Substitutions in a minibinder against Clostridium shikimate kinase

The starting design was a 68-residue minibinder modelled against shikimate kinase from Clostridium, which it met with two helices and the loop between them.

Target sequence: MKKNIILIGMPGCGKTTLGKSLSKNLNMKFYDLDEYIEKRCNKSIKDIFKDGEEVFRNIESEALREVCKNEGCIIASGGGIIKKQSNIDIMKNSGVVIFIDRPLKNILQDIKIENRPVLNEGKEKLWELYNKRYALYMKSCHYRLENLKDENEALKGLLDIISQHINIFEI

Starting design: MSEEFEQRVEDLAEIMLPFDPPELFELGFDMKEVWMEDADAEGALSEEEIDELFDRMLALAKERHAQR

Computed backbone of the complex, before any changes:
């Protein structure tokens, strides 16, 4: 039985990009959970959220259970997947959870705020959310991979984690 | 709404630029909840003001994303 590889992390951390690259390198099927949800519901996530966050989170959990029944897949999760403990349990039961850790400052590097006091307020609230989620990602993962700026180094680190700790390669 | 409110809409939409839909919308909703935690605090926006701020900010952010 091949374990799945589940990638978690903030929006903008590189889960999808690294997941697709990993898929090519390992010849493993790739799922983007948000895309899976939209296909499953025949609705955009924006439209699902019109019915409320709880509706979305329940659909997200159902989709996660469905995808995690596969073997030997790479799964890029949504940023909020870790808000429900049952999702963490599902992921850990099906495979190895890797936190793609890209610091918020690196995600936001193109935004200039020196002349905009209101931008500071919004950025402070985003940092507050980020800090709350960071603790949840760290608690939820088996391994953490830093993704600072060089995609090739991040991919190499991801492959190293997999080769050392995950028996997913059948030669 | 005040000129200060309109500036908040613009500035928050700019902060959201690095994020693509659908994650843009999910993150925006989560940010709204952080603001709602402070709604009763002295000098804070009311719940109604926060609702309108985020409705308008997310609409603007989506529009800007579509133009990229």
């Amino acid at each position: 039985m091949k374990k799945n590889i589940i990638l978690i992390g903030m929006p903008g951390c590189g889960k999808t990009t690294l997941g697709k690259s990993l898929s090519k390198n390992l010849n493993m099927k790739f799922y983007d959970l948000d895309e899976y949800i939209e296909k499953r519901c025949n609705k955009s996530i924006k439209d699902i959220f019109k019915d409320g966050e709880e509706v979305f989170r329940n659909i997200e959990s159902e989709a996660l259970r469905e995808v995690c029944k596969n073997e030997g897949c790479i799964i890029a999760s949504g940023g909020g997947i870790i808000k429900k403990q049952s999702n963490i349990d599902i992921m850990k039961n099906s495979g190895v959870v890797i936190f793609i850790d890209r610091p918020l400052k690196n995600i936001l590097q193109d935004i200039k705020i020196e002349n905009r006091p209101v931008l500071n307020e919004g950025k402070e609230k985003l940092w507050e959310l980020y800090n709350k989620r960071y603790a949840l990602y760290m608690k939820s993962c088996h391994y953490r991979l830093e993704n600072l700026k060089d995609e090739n180094e991040a991919l190499k680190g991801l492959l190293d984690i997999i080769s050392q700790h995950i028996n997913i390669f059948e030669i | 709404m005040s000129e200060e409110f309109e500036q908040r809409v613009e500035d928050l939409a700019e902060i959201m630029l690095p994020f693509d839909p659908p994650e843009l919308f999910e993150l925006g909703f989560d940010m709204k909840e952080v603001w709602m935690e402070d709604a009763d605090a002295e000098g804070a926006l009311s719940e109604e003001e926060i609702d309108e701020l985020f409705d308008r900010m997310l609409a603007l952010a989506k529009e800007r994303h579509a133009q990229r």

Binder helix 1 lay against target V118, L119 and G122, while F19 in the loop sat among target P11, I107, L108 and L126. Helix 2 ran past target F49 and K125, pairing acidic side chains with target K15, R57, K83, K132 and R133. All structures and effects on binding described here were computed rather than measured. Substituted positions always belong to the binder.

(1) E to Y at position 23 was combined with L to V at position 27, both in helix 2. E23 had paired with target K15, L27 had touched target L126, and both had met target P11. The computed result was weaker binding. No reliable pose emerged, so lost charge pairing and reduced packing remained only possible causes.

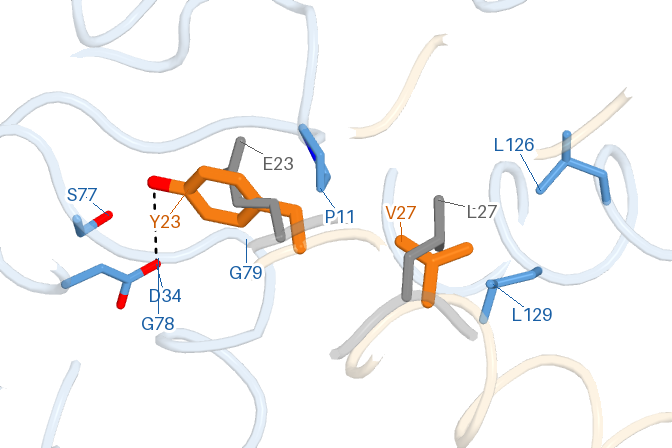
Positions 23 (E to Y) and 27 (L to V) near target P11 and L126, with old side chains gray, new ones orange and target residues blue. These views use one predicted model apiece and draw its polar contacts as dashes; a bond that most other predictions lack is treated as absent in the text.

(2) D to T at loop position 20 accompanied F to R at position 25 in helix 2. D20 had lacked a consistent partner; F25 had rested on target K46. What the pair produced was weaker predicted binding. The binder could not be placed with confidence, although arginine may have been repelled by that lysine.

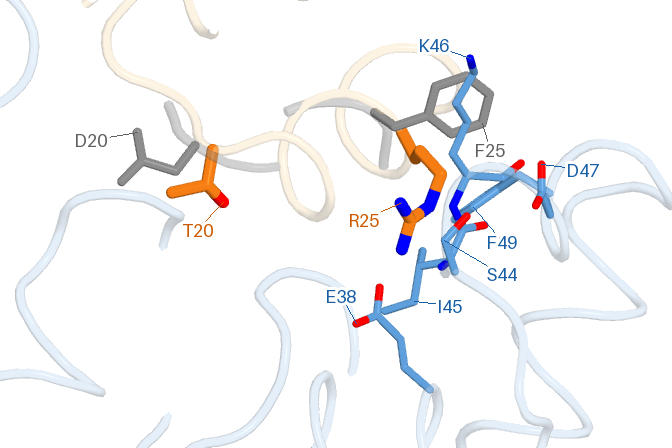
Positions 25 (F to R) and 20 (D to T), overlaid on the earlier pose near target I45, K46 and F49.

(3) Helix 2 received P to Y at position 22 and M to L at position 31. P22 had touched target D34 and I45, and M31 target K125, L126 and L129. Under these substitutions, predicted affinity hardly moved, and neither was kept. Y22 met target D34, E35 and E38, while L31 lost target L129, suggesting an exchange of contacts with little net benefit.

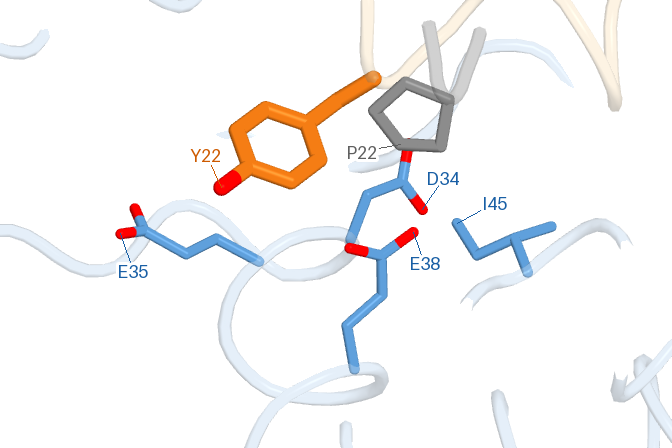
P to Y at position 22, with target D34, E35, E38 and I45.

(4) P to R at position 22 came with W to Y at position 35. P22 had lain against target D34 and I45, and W35, in helix 2, against target E121 and K125. In this variant, modelled recognition of the target was better, and it became the working design. R22 formed a salt bridge with target D32 despite nearby target K20, Y35 retained target K125, and binder D11 gained a bridge to target R116. The new charge pairs may have helped, but neither substitution was tested alone.

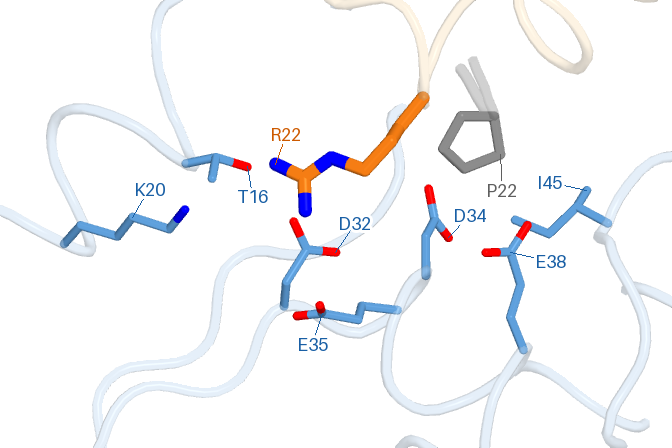
P to R at position 22, with target K20, D32 and D34.

(5) M to E at position 31 was paired with E to K at position 33. M31 had touched target L126; E33 had bridged to target K83, close to target E53. Computationally, this binder bound far less favorably than the working design, and its placement was uncertain. A charge against leucine and a lysine facing another lysine could each have been costly.

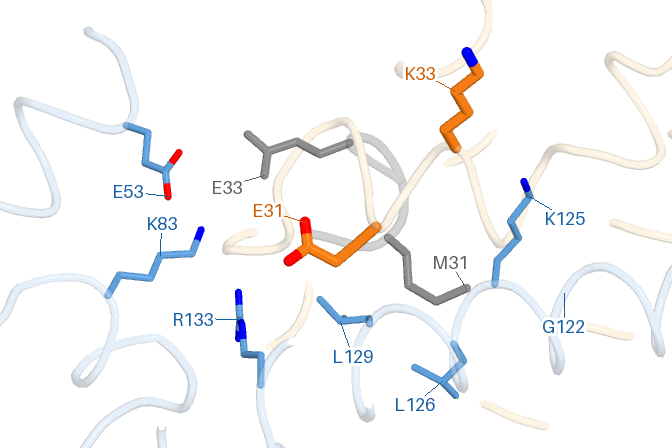
Positions 31 (M to E) and 33 (E to K), overlaid on the earlier pose near target E53, K83 and L126.

(6) E to Q at position 14 in helix 1 joined D to F at position 38 in helix 2. The two acids had paired with target R116 and K125, respectively. The binder's predicted hold on the target was much weaker. Neither neutral replacement could form a salt bridge, but without a dependable pose the cause stayed unresolved.

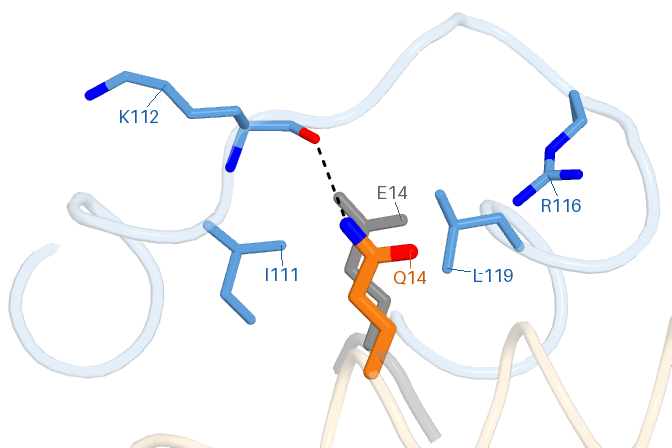
E to Q at position 14, with target I111, R116 and L119.

(7) I to M at position 15 accompanied Y to L at position 35. I15, in helix 1, had nestled against target L119, G122 and K123, and Y35 against target K125. Much weaker binding was computed for the pair. No trustworthy arrangement was found; the branched shape of isoleucine or the flat ring of tyrosine may have been needed.

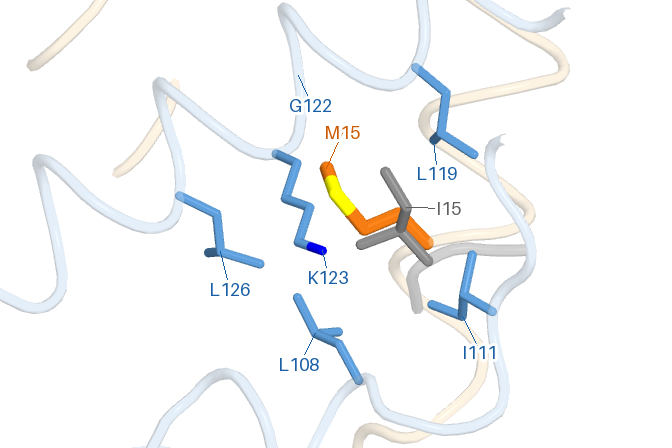
I to M at position 15, with target L119, G122 and K123.

(8) L to M at position 12 came with E to D at position 23. L12 had grazed target G122, whereas E23 had reached target P11, K15 and the G12 backbone. What these substitutions produced was weaker modelled binding. M12 remained marginal. D23 kept target P11 but lost the salt bridge and backbone hydrogen bond and lay near target D34, so the shorter acid probably traded attraction for repulsion.

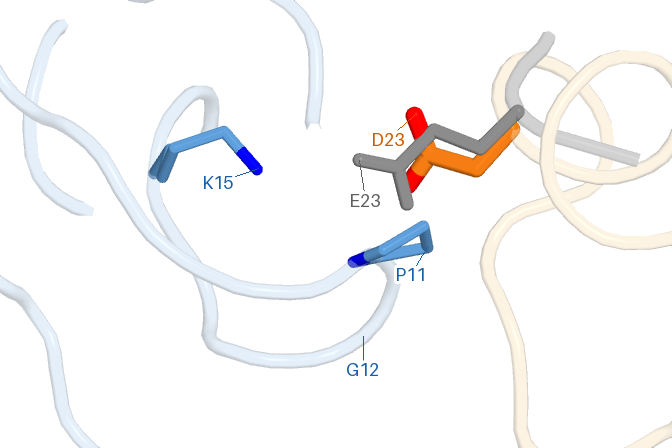
E to D at position 23, with target P11, G12 and K15.

(9) R to L at position 8 in helix 1 joined P to Y at loop position 18. R8 had touched target V118 and paired with target E121; P18 had met target I107 and I111. Under this pair, predicted affinity moved downward. L8 kept only target V118, while Y18 reached target L108, D110 and I111, hydrogen bonding to the backbone of the last. Losing the salt bridge or proline's rigidity may have outweighed these additions.

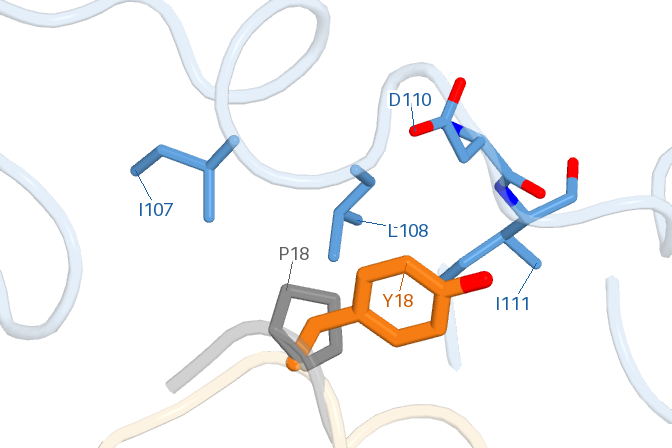
P to Y at position 18, with target I107, L108, D110 and I111.

(10) F to W at position 25 was combined with M to L at position 31. F25 had rested on target K46 and F49, and M31 on target L126. Predicted recognition was essentially intact, and the working design was retained. W25 kept only target K46, while L31 touched target K125 and L126. Both positions apparently tolerated another sizeable hydrophobic residue.

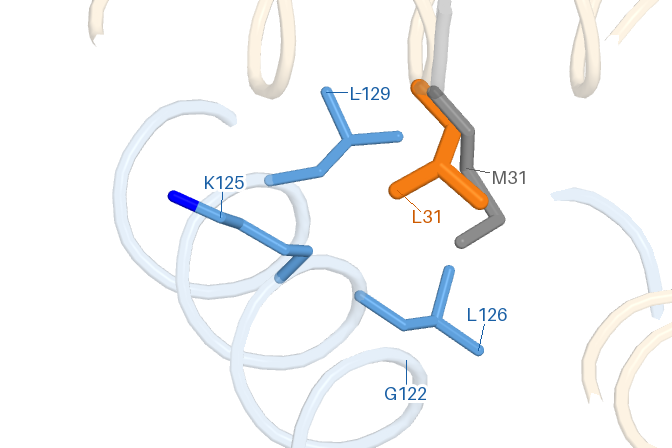
M to L at position 31, with target K125, L126 and L129.

(11) Helix 1 received L to I at position 12 and I to P at position 15. L12 had skimmed target G122; I15 had contacted target L119, G122 and K123. Computationally, binding compared very unfavorably with the working design. I12 met target E121 and G122, but P15 lost target L119, and binder R8, D11 and F19 also shed hydrophobic contacts. Proline, lacking a backbone amide hydrogen, plausibly distorted the helix.

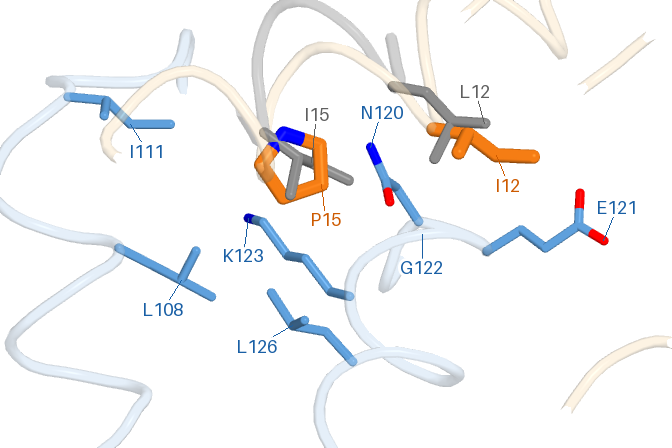
Positions 15 (I to P) and 12 (L to I), with target E121, G122 and K123.

(12) D to A at position 11 accompanied F to Y at position 29. D11, in helix 1, had bridged to target R116 and touched target L119; F29, in helix 2, had met target F49 and E53. The modelled hold on the target was stronger, making this the working design. A11 sat against target V118 and L119, and Y29 added a hydrogen bond to target E53, although binder R22 lost its bridge. Either a better match to the nonpolar patch or the new bond could have been responsible.

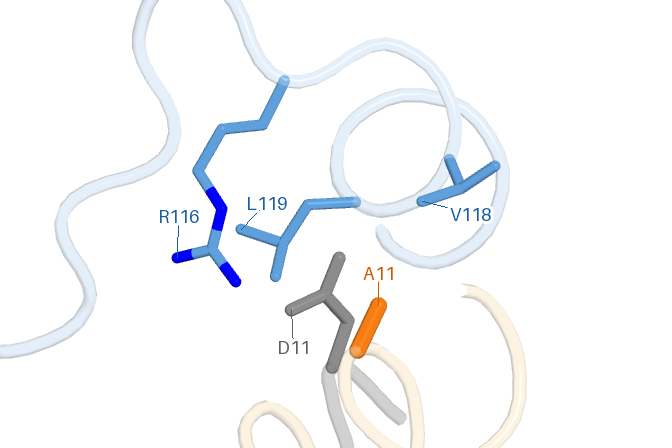
D to A at position 11, with target R116, V118 and L119.

(13) L to K at position 27 came with D to Y at position 38. L27 had touched target P11, and D38 had paired with target K125 beside target E128. The computation gave much weaker binding and no settled pose. Burying lysine against the target's proline was one plausible cost, although this design could not separate the substitutions.

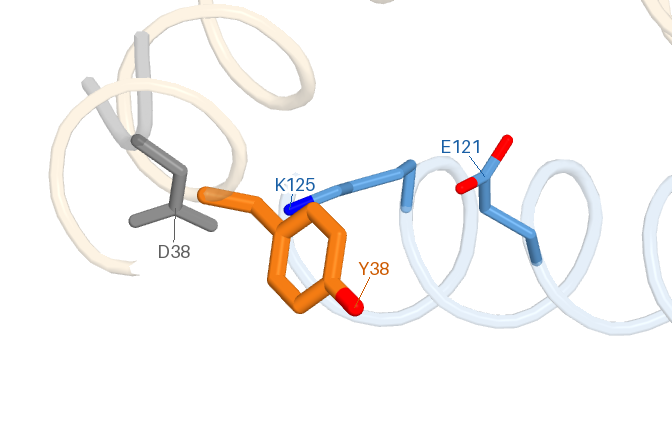
D to Y at position 38, overlaid on the earlier pose near target E121 and K125.

(14) L to M at position 12 joined F to A at position 25. L12 had brushed target G122, while F25 had covered target K46 and F49. What resulted was weaker predicted binding. M12 settled against target G122; A25 touched target I45 and K46 but not F49. Removing the aromatic surface was the likelier cause.

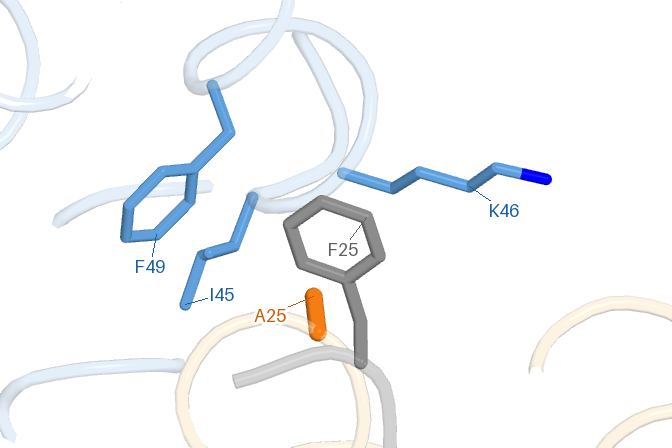
F to A at position 25, with target I45, K46 and F49.

(15) D to Y at position 38 was paired with A to E at loop position 41. D38 had bridged to target K125 near the like charge of target E128; A41 had made no lasting contact. Under these substitutions, predicted affinity moved upward, and both entered the working design. Y38 lay against both target residues and hydrogen bonded to E128, plausibly relieving repulsion. E41 found no regular partner, though its contribution could not be excluded. The result pointed to lysine 27 as the main liability in design 13.

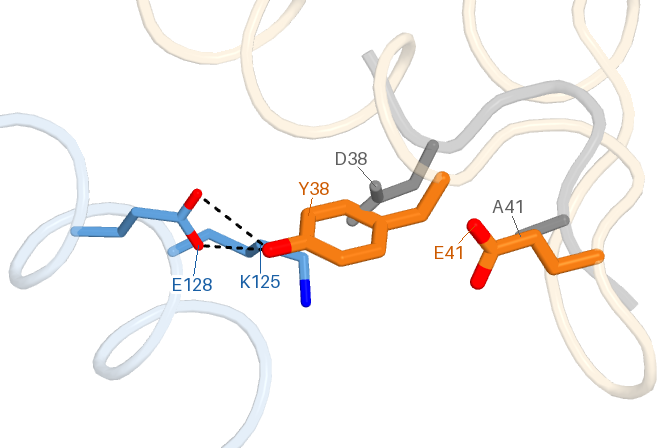
Positions 38 (D to Y) and 41 (A to E), with target K125 and E128.

(16) R to S at position 8 accompanied E to D at position 26 in helix 2. R8 had engaged target V118 and E121; E26 had paired with target R57 near target D34 and E60. Modelled recognition in this variant was poorer. S8 scarcely reached target V118, whereas D26 bridged to target R57 and R133 and bonded to the target G80 backbone. The loss of arginine, or reduced packing by binder P18 and F19, may have outweighed those gains.

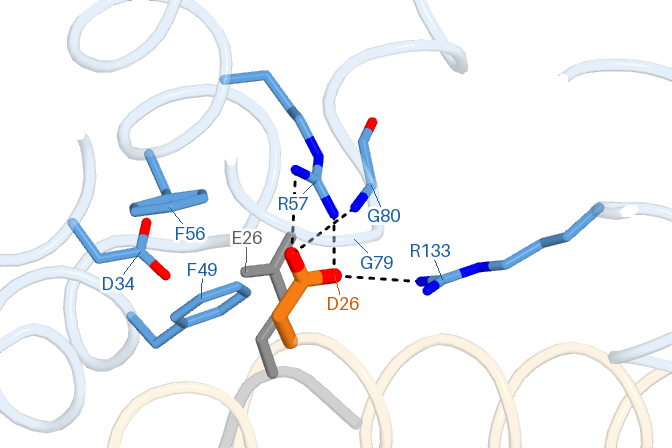
E to D at position 26, with target F49, R57, G80 and R133.

(17) Helix 1 received Q to L at position 7 and R to H at position 8. Q7 had grazed target V118, and R8 had contacted target V118 and E121. Computationally, this binder bound less favorably than the working design. L7 stayed peripheral, and H8 kept target V118 without the salt bridge. Every replacement of R8 shared that loss, suggesting that the bridge mattered, although none was tested alone.

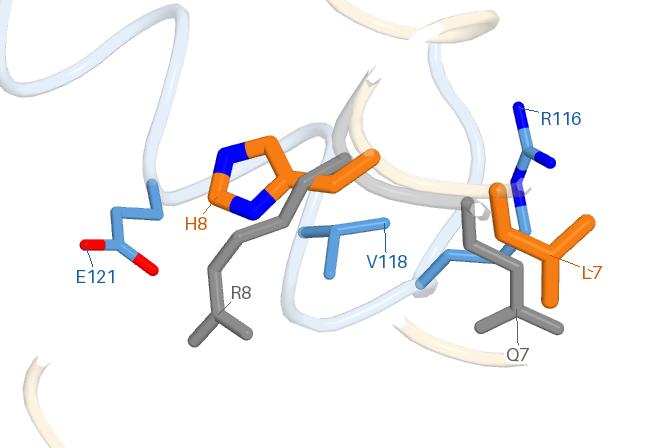
Positions 8 (R to H) and 7 (Q to L), with target R116, V118 and E121.

Design 15 was the best overall, with a confidently modelled interface and far better predicted binding than the start. It carried R22 and Y35 from design 4, A11 and Y29 from design 12, and its own Y38 and E41.

Final design: MSEEFEQRVEALAEIMLPFDPRELFELGYDMKEVYMEYADEEGALSEEEIDELFDRMLALAKERHAQR

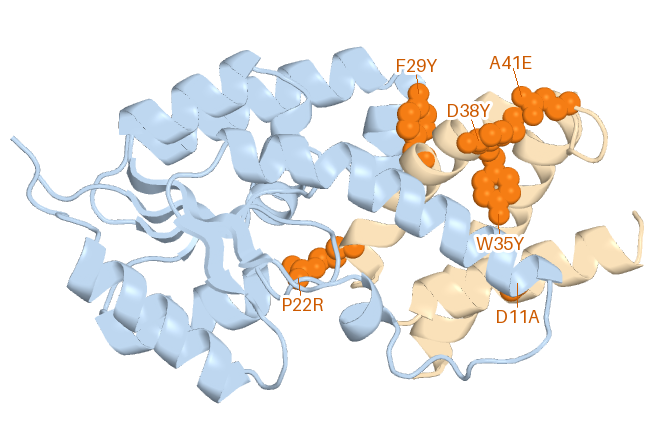
The final complex, with the target pale blue, the binder pale orange and side chains differing from the start as orange spheres.

The predictions favored a nonpolar center: small A11 and branched I15 against target L119, P18 and F19 against target I107, L27 against target P11, and methionine or leucine at position 31 against target L126. Aromatic residues suited positions 25 and 29 beside target F49, and tyrosines suited positions 35 and 38 along target K125. Neither the R22 salt bridge nor the Y29 hydrogen bond persisted in the final model, so neither appeared essential.

Around that center, the predictions favored complementary charges: R8 facing target E121, and acids at positions 14, 26, 30, 33 and 37 facing target R116, R57, R133, K83 and K132, respectively. Glutamate was also preferred at position 23. Although substitutions always came in pairs, the results argued against charges at positions 27 and 31, proline at 15, a small or basic residue at 25, and removal of the arginine at 8.